The target was the bacterial segregation and condensation protein B: MERNRLRSVLESLLFVAEAPLTLRQISAVLAGVERQEILSALSDLRSEYESQDRGFRLTEVAGGYQLRTARENAEWIRSLHRAKPVRMSRATLETLAIIAYKQPITRPEIEAIRGVDVDGVLSTLLERRLVRAVARKDVPGRPFLYGTTPEFLEMFNLKDLSHLPTLKEMEEMTLPPEVADQASPPVEEKE

The starting design was a 65-residue minibinder: MNYDEVLDKFLEQFDEEDQLYILIVYFPFKDPNENFFKVLEKYFKEKGLLEKFKKAMKDFKKFLQ

Predicted starting complex, target first:
């Protein structure tokens, strides 16, 4: 496929897509175009958007490629959409953060950290597809283990989970060695 | 003044994407500390917003007193 034609097709695919497009999805549409050719064209588009200060940027997010508006234009864009977007509650965001940082994690473990019942907020996160059950824990009752989804990465504009700071980076000096063990005794709560 | 009101005033100064990042980093700690603020400094430095963040941080700490 001719290079300018390939770039034009890629732009159209990225524009109509409702979620980030993976290389696999792009390759399936562009039968007979080499993977390196697609990557080269995506790189060309990214550079063009940035160097020309265009209204869009090509972003790598959630394992795929997505067009996003230029960050510099955010205030103009907010003026267009005067309706207030629905915000997540603090309780919901706190639960999401616990799952993001401690996944895979069970509901009782989340509740132990939160100090409250999480049924409602966990239902909200599942309904919005920001978290999912990823396995069952091998203990009596076999509770579900929860983790984040590609939709979580998309919402937070993250390429992957490594773009969140680790808990060790943030709390290393305050964690006693005994408490960091697999069978961390609840004794720390007794102090 | 409760923590939620102070946090709300701090967050109002940032775009939604930045607010979400602050919140996802904040909630595992529940109590901001020096490392929490250093993580946010790194984030805002990379975005070219370090001075805006430092000003907001000063105001945030003032409200906590």
């Amino acid at each position: 496929m001719e290079r300018n034609r390939l770039r034009s097709v890629l732009e159209s695919l990225l524009f109509v897509a409702e979620a980030p497009l993976t290389l696999r999805q792009i390759s399936a549409v562009l039968a007979g175009v080499e993977r390196q050719e697609i990557l080269s064209a995506l790189s060309d588009l990214r550079s063009e958007y940035e160097s020309q200060d265009r209204g869009f940027r090509l972003t790598e997010v959630a394992g795929g490629y997505q067009l996003r508006t230029a960050r510099e234009n955010a205030e103009w864009i907010r003026s267009l959409h005067r309706a207030k977007p629905v915000r997540m509650s603090r309780a919901t965001l706190e639960t999401l953060a616990i799952i993001a940082y401690k996944q895979p994690i069970t509901r009782p473990e989340i509740e132990a950290i939160r100090g409250v019942d999480v049924d409602g907020v966990l239902s909200t996160l599942l309904e919005r597809r920001l978290v999912r059950a990823v396995a069952r824990k091998d203990v009596p009752g076999r509770p579900f283990l929860y983790g984040t989804t590609p939709e979580f990465l998309e919402m937070f504009n993250l390429k992957d989970l490594s773009h969140l700071p680790t808990l060790k980076e943030m709390e290393e000096m305050t964690l006693p060695p005994e408490v960091a063990d697999q069978a961390s005794p609840p004794v720390e709560e007794k102090e | 003044m409760n923590y939620d009101e102070v946090l709300d005033k701090f967050l109002e100064q940032f775009d939604e994407e930045d607010q979400l990042y602050i919140l996802i980093v904040y909630f595992p700690f529940k109590d901001p500390n020096e490392n929490f603020f250093k993580v946010l400094e790194k984030y805002f430095k990379e975005k070219g917003l370090l001075e805006k963040f430092k000003k907001a941080m000063k105001d945030f700490k003032k409200f906590l007193q």

The site was largely helical. In the starting model, the binder's first helix gathered around target Arg90, with Asp4 and Asp8 forming salt bridges and Leu7 and Leu11 packing against it. The second helix lay across target Leu93, Glu94, Ala97, Tyr101, Phe156 and Pro165, and both the second and third helices reached target Met170. Every structure here was predicted, and every binding outcome was computed rather than measured. Each candidate carried mutations to the parent sequence, meaning the best binder up to that point.

The first candidate combined Phe27 to Met, Phe29 to Asn and Val39 to Phe, and it ranked about level with the starting design. Met27 kept the contact with target Glu94 and added Ile98. Positions 29 and 39 both left target Met170: Asn29 only grazed Met173 and Thr174, while Phe39 settled against Pro165, Glu169 and Met173. The pose shifted, and binder Asp15 lost its salt bridge to target Arg78. Gains and losses may have cancelled, and the mutations were not kept.

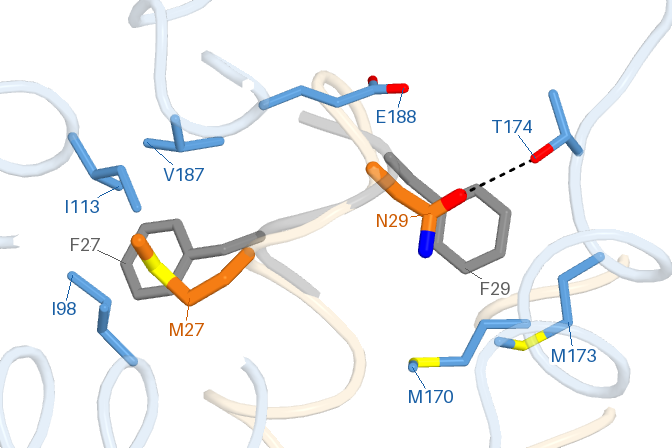
Phe27 to Met and Phe29 to Asn near target Ile98, Met170, Met173 and Thr174, with the old binder laid onto the new pose, old side chains in gray, new ones in orange and target residues in blue. Only one of the repeated predictions is pictured each time, with dashes for its possible hydrogen bonds; some don't hold up in repeat predictions, and the text doesn't count them.

Tyr21 to Glu with Val39 to Ala underperformed in silico and was dropped. Tyr21, in the second helix, had rested on target Pro165, and Val39, in the third, on target Met170. The candidate could not be placed reliably, so its contacts were unknown. Loss of hydrophobic packing was a plausible cause, though neither mutation could be singled out.

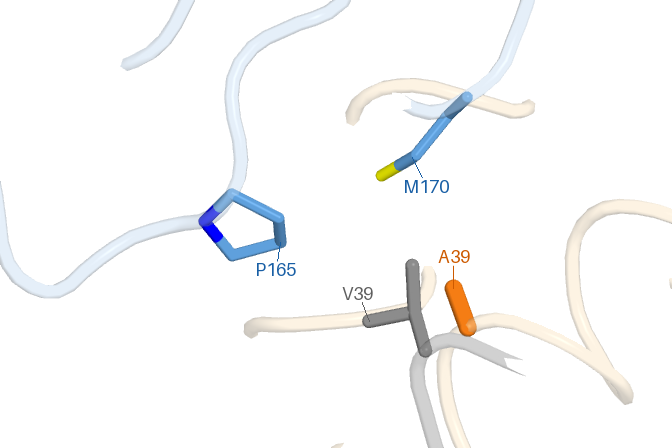
Val39 to Ala near target Pro165 and Met170, with the candidate laid onto the earlier pose.

Glu17 to Gln, early in the second helix, left the ranking essentially unchanged. Removing the charge traded a salt bridge with target Arg71 for packing on target Phe156 and a hydrogen bond to its backbone. The exchange appeared even, and the parent sequence stayed.

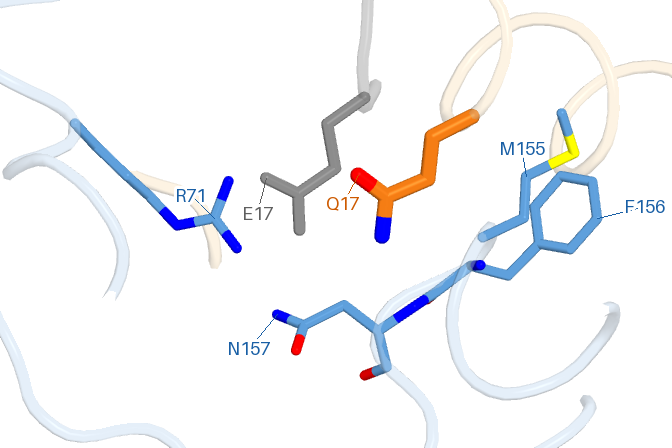
Glu17 to Gln with target Arg71, Met155, Phe156 and Asn157.

Asn35 to Lys, in the third helix, brought neither a predicted gain nor a loss and was not retained. Asn35 had lain against target Met170 and hydrogen-bonded to its backbone, whereas lysine merely brushed target Glu172. Binder Val25 also lost touch with Met170. The contacts did not explain why these losses were tolerated.

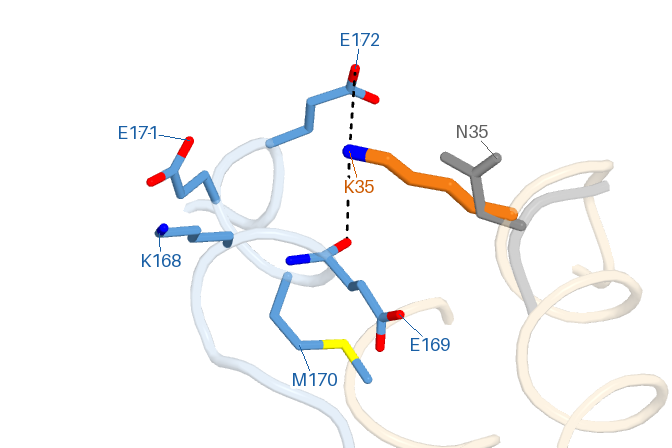
Asn35 to Lys beside target residues Lys168 through Glu172.

With Glu16 to Pro, the candidate ranked much like the parent sequence, which remained in place. The glutamate had no stable partner, and proline made only glancing contact with target Phe156. Proline is often accommodated at the beginning of a helix, which may have applied here.

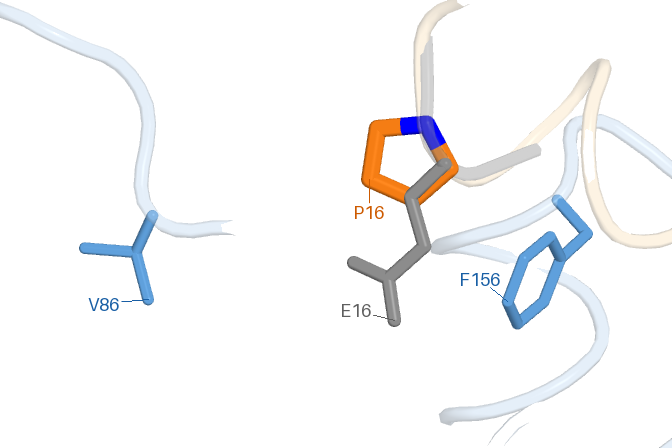
Glu16 to Pro near target Val86 and Phe156, with the old binder laid onto the new pose.

The next candidate joined Glu17 to Gln, Pro28 to Ala and Lys42 to His. It ranked better and became the parent sequence. Gln17 again exchanged target Arg71 for Phe156. Pro28 had touched target Tyr101 and Leu167, while Ala28 touched Tyr101 and Met170. In the third helix, His42 reached target Met173, where lysine had made no lasting contact. Binder Asp15 lost its bridge to target Arg78. Since Gln17 alone had been neutral, the gain probably needed one or both of the other mutations, perhaps through a more regular second helix or added packing.

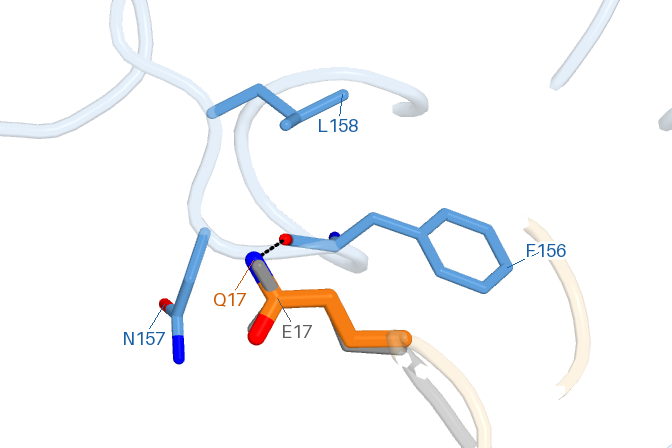
Glu17 to Gln near target Phe156, Asn157 and Leu158, with the old binder laid onto the new pose.

Glu16 to Leu was predicted to bind better and was carried forward. In this parent sequence, Glu16 had hydrogen-bonded to the backbone of target Met88. Leucine gave up that bond to pack against target Phe156, and a backbone hydrogen bond between binder Asp4 and target Arg90 also disappeared. Covering the aromatic ring seemed to outweigh both losses. Proline had scarcely reached that residue, consistent with its lack of effect.

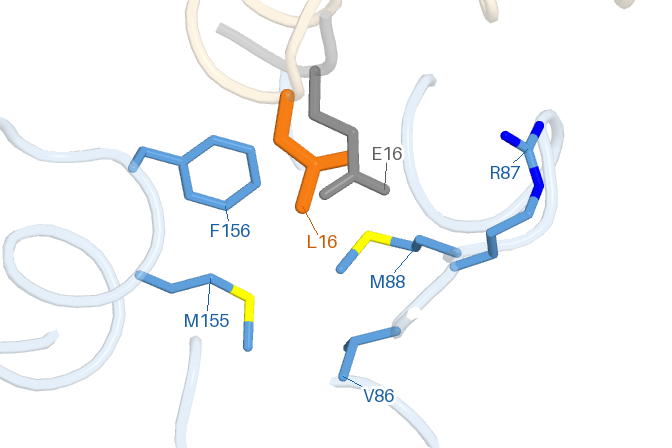
Glu16 to Leu with target Met88, Met155 and Phe156.

Pairing Phe27 to Thr with Asp31 to Gly produced a predicted gain, and both were kept. Phe27 had pressed against target Glu94, Ile98 and Ile113, while the smaller threonine lightly touched Ile98, Tyr101 and Ile113. Position 31, in a binder loop, had no steady partner before or after. The contacts offered no clear explanation. Less crowding at 27 or greater backbone freedom at 31 was possible, but neither mutation was tested alone.

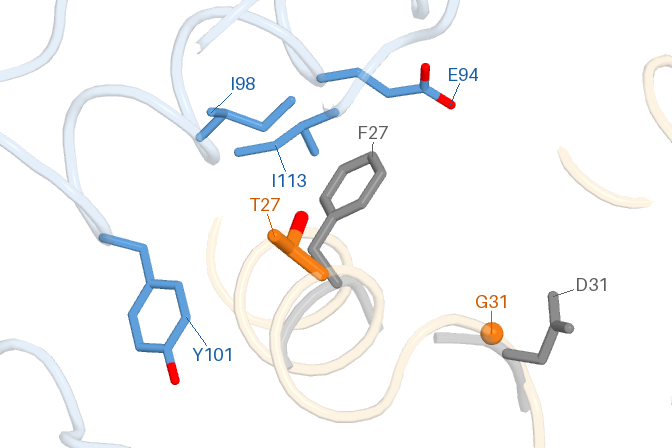
Phe27 to Thr and Asp31 to Gly with target Glu94, Ile98, Tyr101 and Ile113.

Tyr26 to Lys, in the second helix, was expected to enhance affinity and entered the parent sequence. Tyrosine had made no consistent contact, whereas lysine formed a salt bridge with target Glu94. This single mutation suggested the value of placing a complementary charge beside the hydrophobic contacts, at a position with no interface packing to lose.

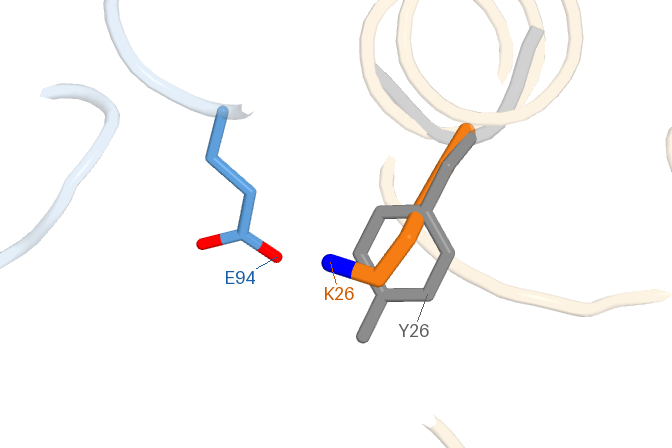
Tyr26 to Lys with target Glu94.

Glu12 to Asp together with Lys54 to Glu made no appreciable difference to the ranking, and neither was kept. Position 12 in the first helix, previously unengaged, gained a salt bridge to target Arg87. Position 54 in the fourth helix stayed out of the interface. A new salt bridge thus did not guarantee a predicted gain.

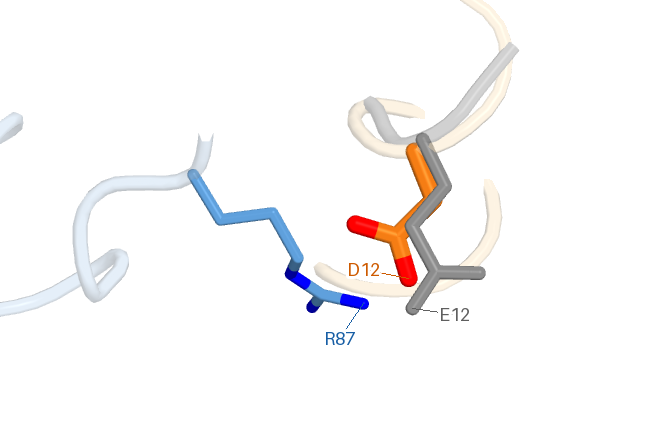
Glu12 to Asp with target Arg87.

A candidate carrying Leu16 to Val and Asn35 to Gln ranked far worse and was discarded. Leu16 had by now been nestled against target Leu93, Met155 and Phe156, and the shorter valine no longer reached Met155. Binder Gln17 lost its hydrogen bond to the Phe156 backbone, and binder Ile24 lost target Pro165. Position 35 touched target Thr174 either way. This pattern pointed toward valine, with its shorter reach and lower helix propensity, although a contribution from Gln35 could not be excluded.

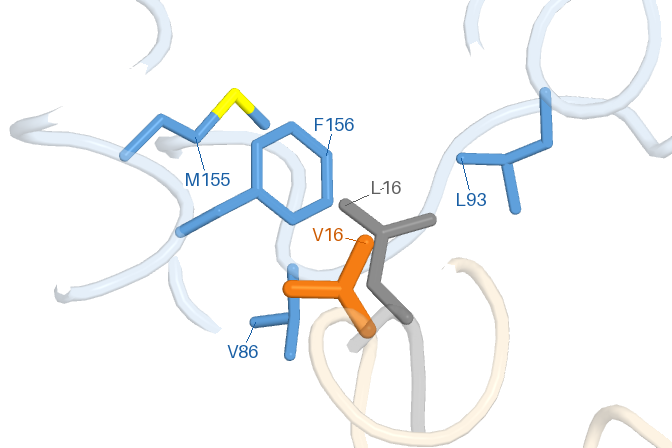
Leu16 to Val with target Val86, Leu93, Met155 and Phe156.

Asn2 to Thr was neutral in silico and was set aside. Neither residue, in the binder's N-terminal loop, engaged the target. Binder Ile24 again lost target Pro165, suggesting that this loss alone had not caused the previous candidate's large drop.

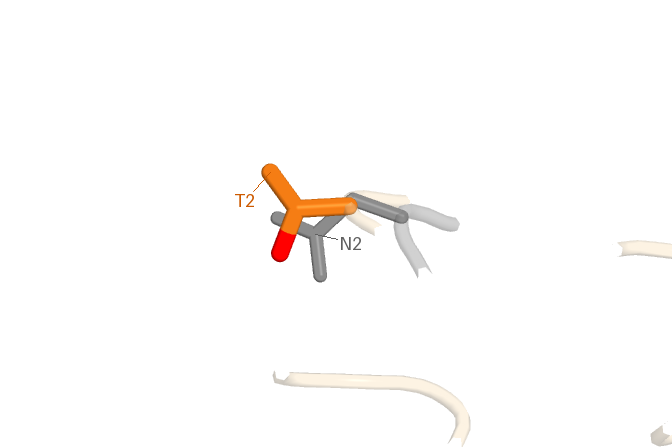
Asn2 to Thr, with no target residue close enough to draw.

Tried alone, Glu12 to Asp ranked on a par with the parent sequence and was not adopted. This time neither side chain held a target contact, although binder Leu20 picked up target Leu93. The earlier bridge to target Arg87 therefore looked unreliable.

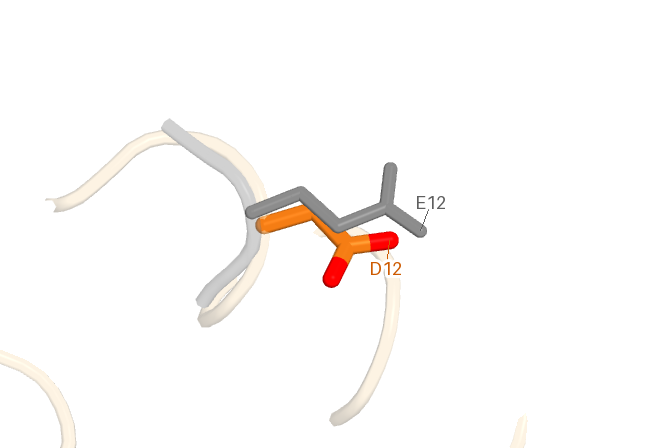
Glu12 to Asp, with no target residue within drawing range.

Leu23 to Ile with Lys38 to Ile gave a predicted loss, so the parent sequence stood. Ile23 retained target Leu93 and Glu94 and added Arg90, while position 38 in the third helix stayed on target Thr174. Elsewhere, binder Ile24 traded target Ala97 for Met170, Ala28 lost target Tyr101, and Asp8 stopped packing on target Arg90. Isoleucine branches close to the backbone and may have unsettled the seating of the second helix, but the two mutations were not separated.

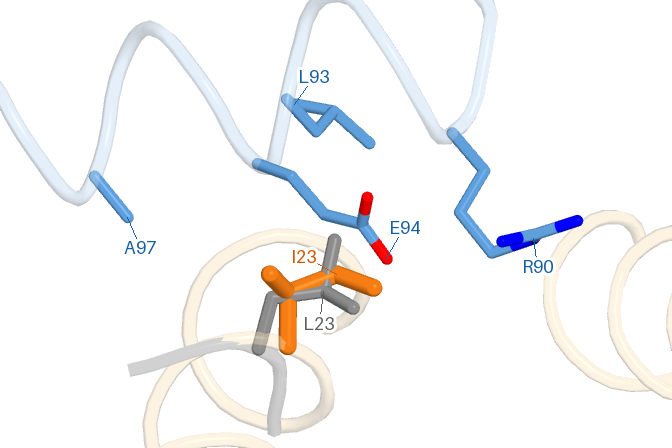
Leu23 to Ile with target Arg90, Leu93, Glu94 and Ala97.

Ala56 to Asn, in the fourth helix, ranked about the same and was left out. Neither side chain had a stable target contact, and the added packing of binder Leu20 on target Leu93 brought no evident benefit.

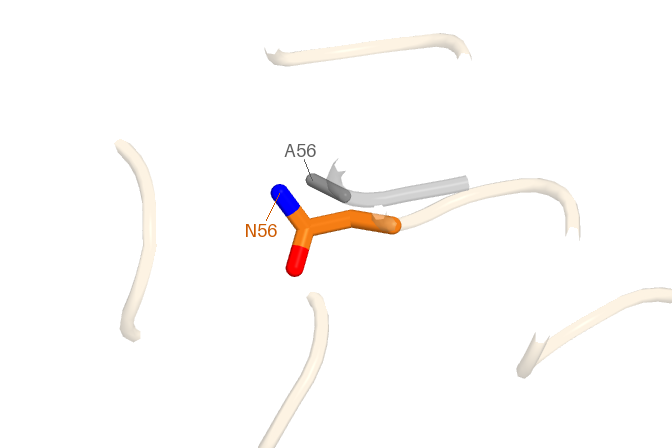
Ala56 to Asn, with no target residue near enough to show.

The best design overall was the one completed by Tyr26 to Lys, which also carried Leu16, Gln17, Thr27, Ala28, Gly31 and His42. It ranked far better than the start, and its interface was predicted with confidence.

Its sequence was: MNYDEVLDKFLEQFDLQDQLYILIVKTAFKGPNENFFKVLEHYFKEKGLLEKFKKAMKDFKKFLQ

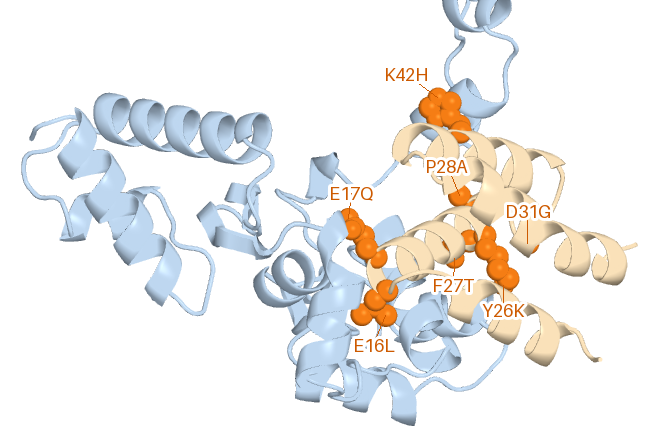
The final complex, with the target in pale blue, the binder in pale orange and side chains that differ from the start as orange spheres.

Against this target, the predictions favored a second helix with a broad hydrophobic face. Binder Leu16, Leu20, Leu23 and Ile24 covered target Leu93, Ala97, Tyr101, Phe152, Met155 and Phe156, with the clearest evidence supporting leucine at 16. Binder Tyr21 rested on target Pro165, while Val25, Phe29, Val39 and His42 covered the stretch around target Met170 and Met173. Small residues at binder positions 27 and 28 fitted near target Tyr101, although each was favored only alongside other mutations.

Around that face, the predictions favored a positive side chain at binder position 26, opposite target Glu94. The best model also kept the acidic Asp4 and Asp8 against target Arg90, a pairing never tested by mutation, and a hydrogen bond from Gln17 to the target backbone. The predictions disfavored combinations that put beta-branched residues in place of Leu16 or Leu23, or that stripped hydrophobic bulk from positions 21 and 39. Mutations at binder positions 2, 12, 54 and 56 offered no predicted gain.